The target was the flagellar protein FliT from Romboutsia lituseburensis DSM 797, possibly represented by a single domain. Its site was largely helical, with hydrophobic side chains among charged and polar ones. The binder was an antibody Fv, numbered sequentially along each chain.

Target sequence: MNNCELYKSISVDILNLLESDNLEALEDLMSKREKILKEEEHNKEFKKTLINEGILDIDLNIKDLLSKNIEKVKEEIREHKLSQKASSSYINIVNQKINIFNTKV

Starting Fv: VH: EVQLVESGGGLVKPGGSLKLSCAASGFNFRTNHFSWVRQTPEKRLEWVATIYLSGISTYYPDSVKGRFTISRDNAKNSLYLQMSSLRSEDTAMYYCAREVLGRKPAEDPFYWGQGTSVTVSS VL: EIVLTQSPALMAASPGEKVTITCSVSLSDGSYTMFWYQQKSETSPKPWIYGASNLASGVPVRFSGSGSGTSYSLTISSMEAEDAATYYCQQKYNGYLTFGGGTKLEIK

Structure prediction before any mutation:
């Protein structure tokens, strides 16, 4: 497998990791891509071939998925703060509902 | 394992419209590029459209640009071709084609469906 | 615009003969990829050769591909009856695909 095929294959593996929320191997895969870029740093045909095979679109999708994962983490942090506040309000509402239900019985 | 099943072909009058579908299974749809390719009654193969995995990068030959739109729905594992302003020269068998991106060494780079027939006639 | 010209458009070969089909490309910058397809009657085209010289899955070793730049060929070292088919070359440049006109190969 030549370095262009390998770079594309690793890039698809990164996409699969980001889609599954399994980020544990992400640094390793990114390091493997960087190693290939270093090996081919003086090869202008390598970069041209990758571009002609759609690597820019793949990277765009990686960037989009990374942004979505970051927003998901931000939302989880925000929901954690809201959940703590909502838990107190929820307990009060549940207690009020229980009292209303028992009064009607 | 890998399946690409085209549908939506038929007989249509010149100037009419059709929407073709390609249902995919047996692989991760989201990490693939797709193309539509047609075969004329004279057996010439003609490329019609390409869509990349982002759904943003799309490509068309001048012969269909402005009349045909390729799209994908990753949630439904489906590829589409919206055709409008149809002409008699659009009469063909239409194939969807998968381009494998994360290809293993023994894997083929393209997979084709069985095709759906489009006839544009008065 | 890239144009692929296949030659010959039609040919016949006896069992055991060597067959060569050519595909000429109007433009090349060294980054384009070349594919060959085999199509038999009433079926979709099947990948046959990719990257100019790599055989697709299940393709007999009597087939070979070669070429670079603007000149490519598909060779059958010894013709067999099952090789009768139409062969198409294809070039890919970014999202653009271009097909040759086809070569119909018949068995004598």
């Amino acid at each position: 497998m030549n370095n262009c095929e390998l770079y594309k294959s690793i890039s698809v593996d990164i996409l699969n990791l980001l889609e599954s929320d399994n980020l544990e191997a992400l640094e390793d895969l990114m390091s493997k891509r960087e190693k290939i870029l270093k090996e081919e740093e003086h090869n202008k045909e390598f970069k041209k071939t990758l571009i002609n095979e759609g690597i820019l679109d793949i990277d765009l999708n990686i960037k989009d998925l990374l942004s979505k994962n970051i927003e998901k983490v931000k939302e989880e942090i925000r929901e954690h703060k809201l959940s703590q506040k909502a838990s107190s309000s929820y307990i009060n509402i549940v207690n009020q509902k229980i009292n209303i239900f028992n009064t009607k019985v | 394992e890998v399946q690409l099943v085209e549908s939506g072909g038929g007989l249509v009058k010149p100037g009419g419209s059709l929407k073709l579908s390609c249902a995919a299974s047996g692989f991760n749809f989201r990490t693939n590029h797709f193309s539509w390719v047609r075969q004329t009654p004279e057996k010439r193969l003609e490329w019609v459209a390409t869509i990349y995995l982002s759904g943003i990068s799309t490509y068309y030959p001048d012969s269909v640009k402005g009349r045909f739109t390729i799209s994908r729905d990753n949630a439904k594992n489906s590829l589409y071709l919206q055709m409008s302003s149809l002409r008699s020269e659009d009469t063909a068998m239409y194939y969807c084609a998968r381009e494998v991106l994360g290809r293993k060494p023994a894997e083929d780079p393209f997979y084709w469906g069985q095709g759906t027939s489009v006839t544009v006639s008065s | 615009e890239i144009v692929l010209t296949q030659s010959p458009a039609l040919m016949a070969a006896s069992p055991g003969e060597k067959v060569t089909i050519t595909c000429s490309v109007s433009l090349s910058d060294g980054s384009y990829t070349m594919f060959w397809y085999q199509q038999k009657s009433e079926t979709s085209p099947k990948p046959w050769i990719y990257g100019a010289s790599n055989l697709a899955s299940g393709v007999p070793v009597r087939f070979s591909g070669s070429g670079s730049g603007t000149s490519y060929s598909l060779t059958i070292s010894s013709m067999e009856a099952e090789d009768a088919a139409t062969y198409y070359c294809q070039q890919k440049y970014n999202g653009y695909l271009t097909f040759g006109g086809g070569t119909k190969l018949e068995i004598k």

All structures were predicted, and the binding outcomes were computed from them rather than measured.

In the starting design, which served as the first lead, heavy-chain CDR-H1 met target Val12, Leu15, Asn16 and Glu19, while CDR-H2 gathered around target Asp57. CDR-H3 reached target Glu5 and Ile58, and the light chain engaged target Lys48 and Asn52.

Engineered into the current lead, the heavy-chain R30E and L53M mutations were predicted to loosen binding greatly. Arg30 had rested against target Glu19, and Leu53 against target Leu15, Ile58 and Asn61. The variant had no reliable pose. Placing one acid beside another may have hurt, but the two mutations could not be judged separately.

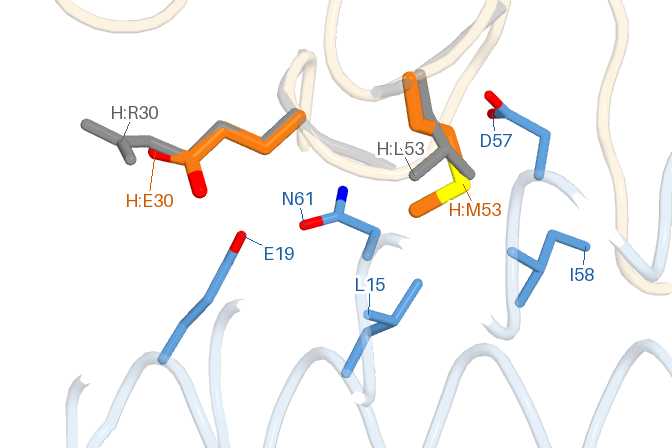
Heavy-chain R30E and L53M are overlaid on the earlier pose near target Leu15, Glu19 and Ile58, with old side chains gray, new ones orange and target residues blue. Only one of the repeated predictions is pictured each time, with dashes for its possible hydrogen bonds; a bond that most other predictions lack is treated as absent in the text.

After heavy-chain Y52W, the binder was expected to match the current lead in affinity. The larger ring lay against target Gly54 and Asp57, as tyrosine had, while heavy-chain Arg30 and Ser57 lost contacts. The mutation was not kept.

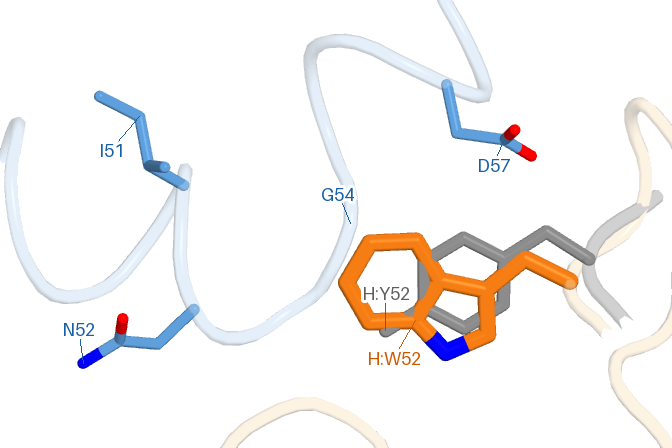
Heavy-chain Y52W is shown with target Gly54 and Asp57.

The variant combining heavy-chain A106G with light-chain G30S was computed to bind more tightly and became the current lead. Gly30 had only grazed target Glu45, whereas serine supplied a hydroxyl that hydrogen-bonded to it. Heavy-chain position 106 made no steady contact either way. The new bond was a plausible cause, although an effect of glycine on the CDR-H3 loop could not be excluded.

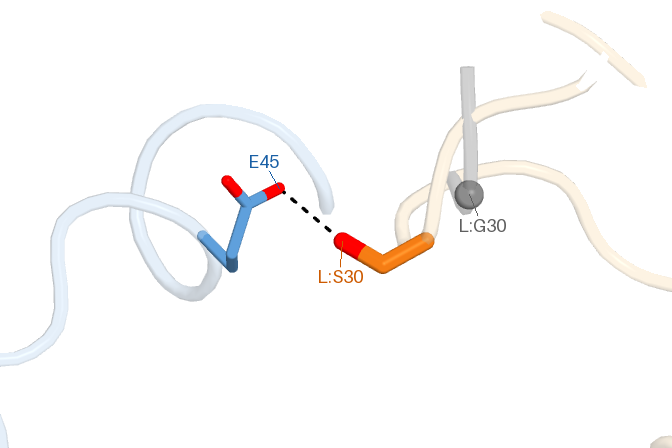
Light-chain G30S is shown with target Glu45.

Introduced together, heavy-chain R30P and L53V were predicted to weaken binding severely. Arg30 had only brushed target Glu19, while Leu53 had contacted target Asp57, Ile58 and Asn61. No dependable pose emerged. Proline restricts the backbone and valine has less reach than leucine, so either could have contributed.

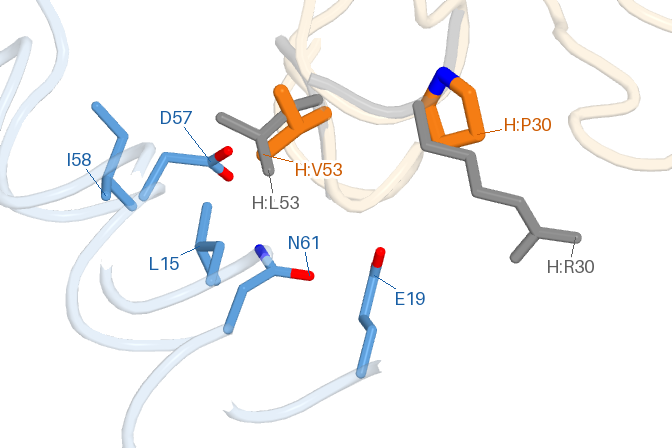
Heavy-chain R30P and L53V are overlaid on the earlier pose near target Glu19, Asp57, Ile58 and Asn61.

After heavy-chain S54L and light-chain T33W, the binder was expected to lose affinity. Leu54 traded serine's hydrogen bonds to target Asp57 for packing against target Leu60 and Asn61, and neighboring Leu53 lost its backbone bond to Asp57. Trp33 covered target Thr49 and Glu53, where threonine had made little contact. The added packing apparently failed to repay the lost polar contacts, though neither mutation was tested alone.

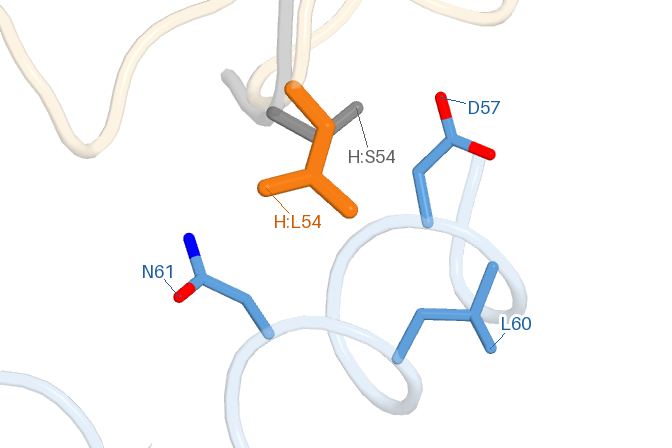
Heavy-chain S54L is shown with target Asp57, Leu60 and Asn61.

The heavy-chain P109R variant was modelled as a tighter binder and became the current lead. Proline had made no steady contact, but arginine reached target Glu53 and formed a salt bridge. That attraction seemingly outweighed the nearby positive charge of target Lys8.

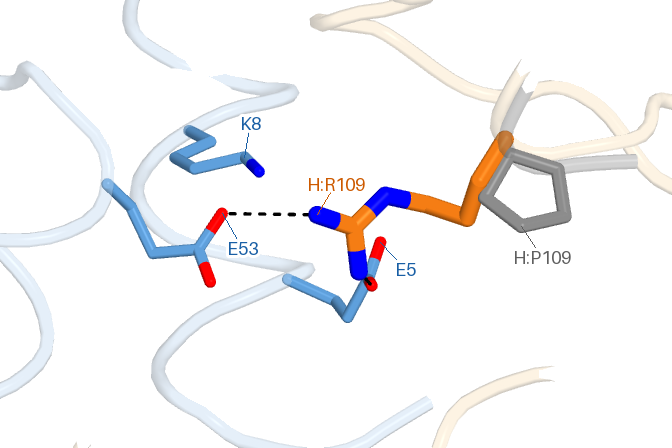
Heavy-chain P109R is shown with target Glu5, Lys8 and Glu53.

Built into the current lead, heavy-chain G102L was predicted to loosen binding. Glycine had skimmed target Ser9 and Val12, and leucine pressed against both and against Lys8. Although contacts appeared elsewhere, heavy-chain Asn28 lost its bond to target Asn16 and heavy-chain Thr31 left target Leu15. The extra bulk may have displaced CDR-H1.

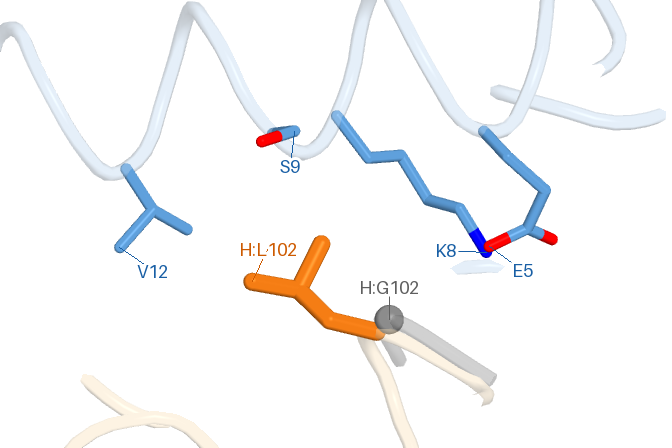
Heavy-chain G102L is shown with target Lys8, Ser9 and Val12, with the old binder overlaid on the new pose.

After light-chain D29V, the expected affinity was on par with the current lead, which was retained. Aspartate had formed a salt bridge with target Lys48 but also sat near the like-charged target Glu45. Valine made no steady contact, and light-chain Ser30, Ser31 and Thr33 lost contacts too. New packing of light-chain Tyr32 against target Asn2, Cys4 and Glu5 may have compensated.

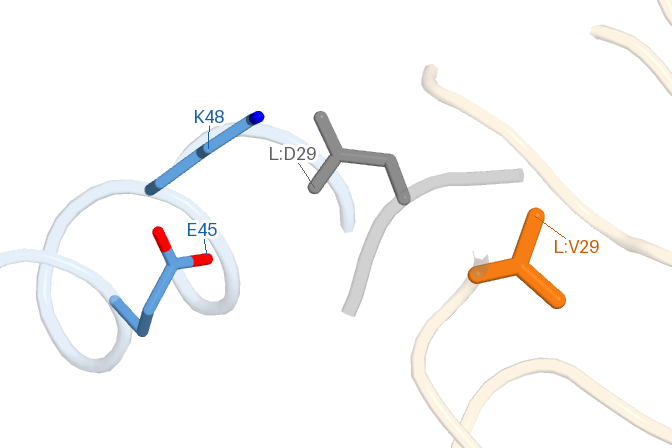
Light-chain D29V is shown with target Glu45 and Lys48.

The light-chain D29R variant was computed to bind far more weakly. It yielded no trustworthy pose. Arginine might have paired with target Glu45, but it also put a long, positive side chain where aspartate had attracted target Lys48, a possible source of repulsion.

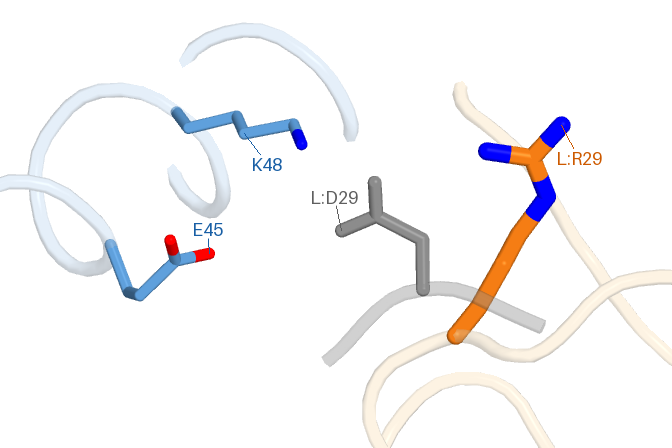
Light-chain D29R is overlaid on the earlier pose near target Glu45 and Lys48.

Engineered into the current lead, heavy-chain L101F was predicted to loosen binding. Leucine had packed against target Ile58, and phenylalanine extended this to target Lys8, Val12 and Ile55. However, heavy-chain Arg103 lost its salt bridge to target Glu5, and light-chain Thr33 its bond to target Glu53. The ring and new hydrogen bonds elsewhere apparently did not offset these losses.

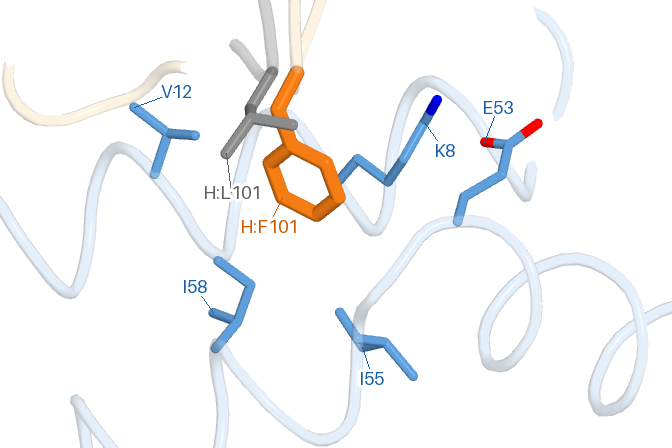
Heavy-chain L101F is shown with target Lys8, Val12, Ile55 and Ile58.

After heavy-chain F34M and light-chain S30G, the binder was expected to suffer a large loss in affinity. Reverting to glycine removed the hydrogen bond to target Glu45, while neither residue at heavy-chain position 34 made steady contact. The pose shifted, and CDR-H1 lost contacts with target Val12, Leu15 and Asn16. This was consistent with a useful serine, but methionine could also have disturbed the support for CDR-H1.

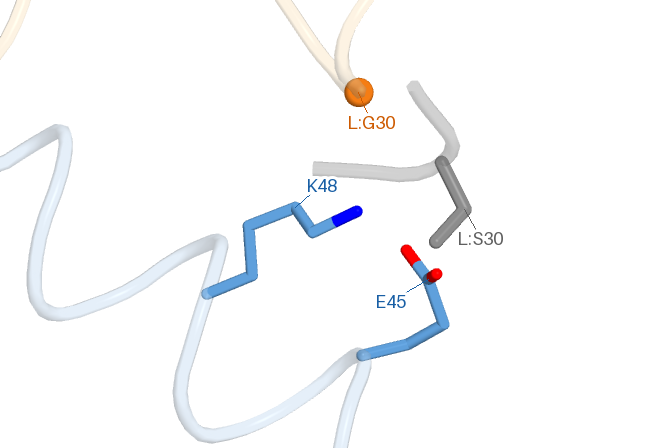
Light-chain S30G is shown with target Glu45 and Lys48.

The light-chain S31W variant was modelled as a much looser binder. Serine had fitted against target Lys48 and Thr49, and with tryptophan no credible pose was found. The indole ring was probably too large for that space.

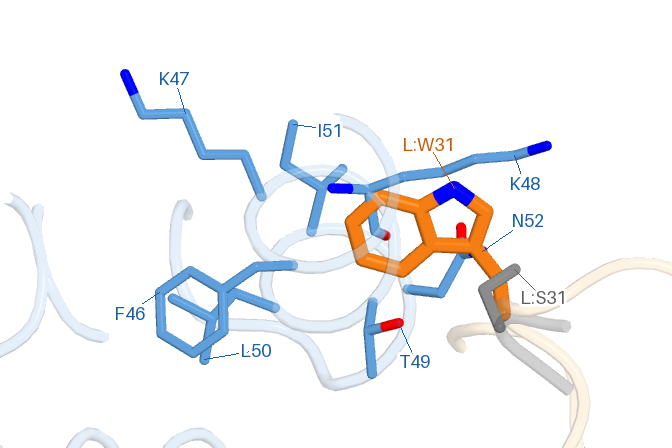
Light-chain S31W is overlaid on the earlier pose near target Lys48, Thr49 and Asn52.

Placed in the current lead, heavy-chain S57G was predicted to preserve binding and was not adopted. Glycine gave up serine's hydrogen bond to target Asp57 and scarcely touched it. The bond seemed dispensable, perhaps because heavy-chain Leu53 and Ser54 already engaged that aspartate.

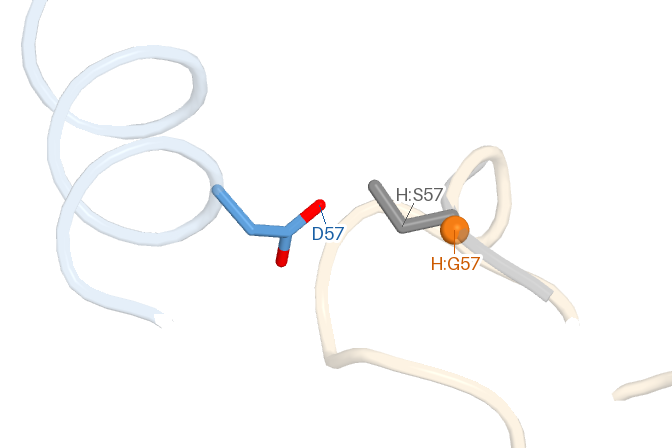
Heavy-chain S57G is shown with target Asp57.

After light-chain D29Q, the binder was expected to show lower affinity. Like valine, glutamine gave up the salt bridge to target Lys48, made no steady contact and cost the same neighboring contacts. Here light-chain Tyr32 settled against target Thr49 instead, perhaps a poorer compensation, though the contacts did not firmly explain the difference.

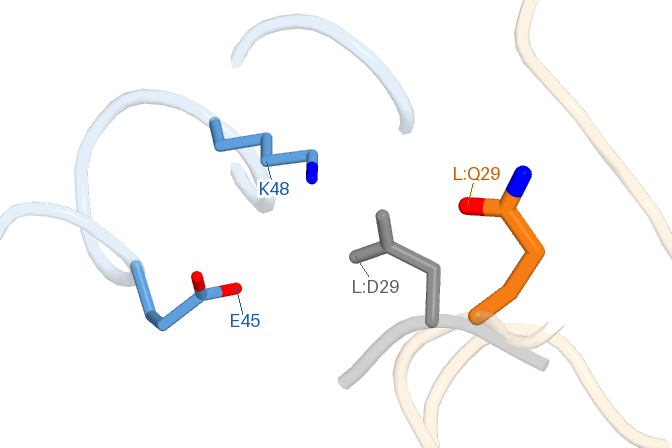
Light-chain D29Q is shown with target Glu45 and Lys48.

The light-chain N94I variant was computed to bind far less tightly. Asn94 had formed a backbone-to-backbone hydrogen bond with target Asn52, and the variant gave no reliable pose. Isoleucine has the same backbone groups, but its branched side chain may have disfavored the loop shape that presented them.

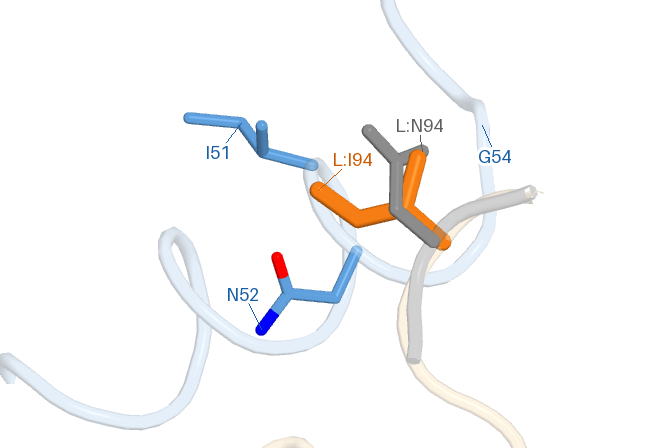
Light-chain N94I is overlaid on the earlier pose near target Ile51, Asn52 and Gly54.

Introduced into the current lead, light-chain Y32T was predicted to leave binding about the same and was not kept. Tyrosine had only grazed target Asn52, and threonine made no steady contact, suggesting that the ring contributed little in this pose.

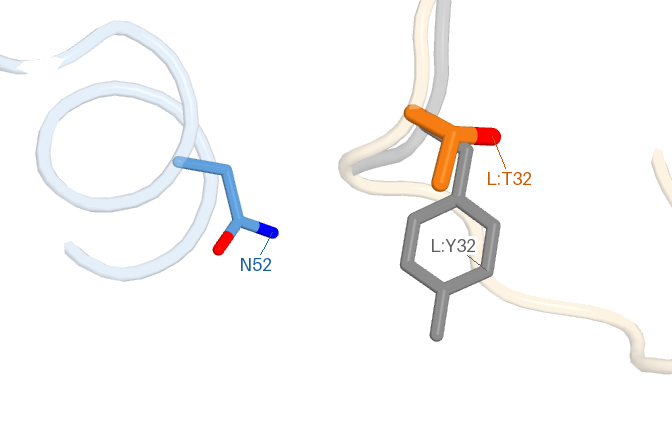
Light-chain Y32T is shown with target Asn52.

After heavy-chain Y52W was tried again, the binder was expected to gain affinity, and it became the current lead. Tryptophan again took over the packing against target Gly54 and Asp57. Heavy-chain Asn28 gained a hydrogen bond to target Glu19 and heavy-chain His33 one to the backbone of target Glu53, while light-chain Thr33 lost its bond to Glu53. Since Y52W had been neutral earlier, its benefit probably depended on the mutations acquired in between.

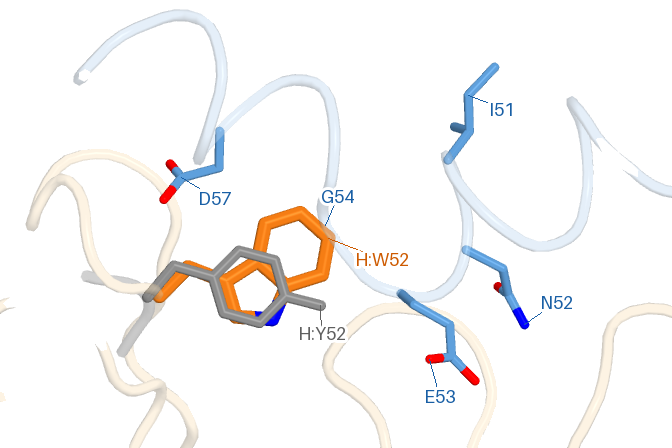
Heavy-chain Y52W is shown with target Glu53, Gly54 and Asp57.

This variant was the best overall, carrying heavy-chain Y52W, A106G and P109R with light-chain G30S. It had a confidently modelled interface and was predicted to bind far more tightly than the starting design.

Final Fv: VH: EVQLVESGGGLVKPGGSLKLSCAASGFNFRTNHFSWVRQTPEKRLEWVATIWLSGISTYYPDSVKGRFTISRDNAKNSLYLQMSSLRSEDTAMYYCAREVLGRKPGEDRFYWGQGTSVTVSS VL: EIVLTQSPALMAASPGEKVTITCSVSLSDSSYTMFWYQQKSETSPKPWIYGASNLASGVPVRFSGSGSGTSYSLTISSMEAEDAATYYCQQKYNGYLTFGGGTKLEIK

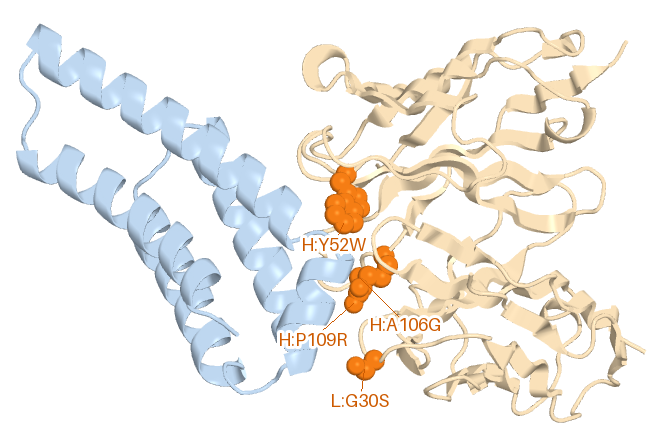
The final complex is shown with the target pale blue, the binder pale orange and the mutated side chains as orange spheres.

Against this target, the predictions favored positive charge at heavy-chain positions 103 and 109, both paired with target Glu5 and the latter also with Glu53. Around target Asp57 they favored an aromatic residue at heavy-chain position 52, ultimately tryptophan, with Leu53 and a small hydrogen-bonding Ser54 retained. Heavy-chain Asn28 bonded to target Asn16 and Glu19, while Thr31 and Leu101 covered target Val12, Leu15 and Ile58. In the light chain, the favored arrangement placed Asp29 by target Lys48, Ser30 by target Glu45, a small residue at position 31 and Asn94 against target Asn52.

The predictions disfavored extra bulk at heavy-chain positions 101 and 102 and light-chain position 31, arginine or glutamine at light-chain position 29, isoleucine at light-chain position 94, and both paired replacements of heavy-chain Arg30 and Leu53. More packing was generally not rewarded when it came at the expense of existing polar contacts.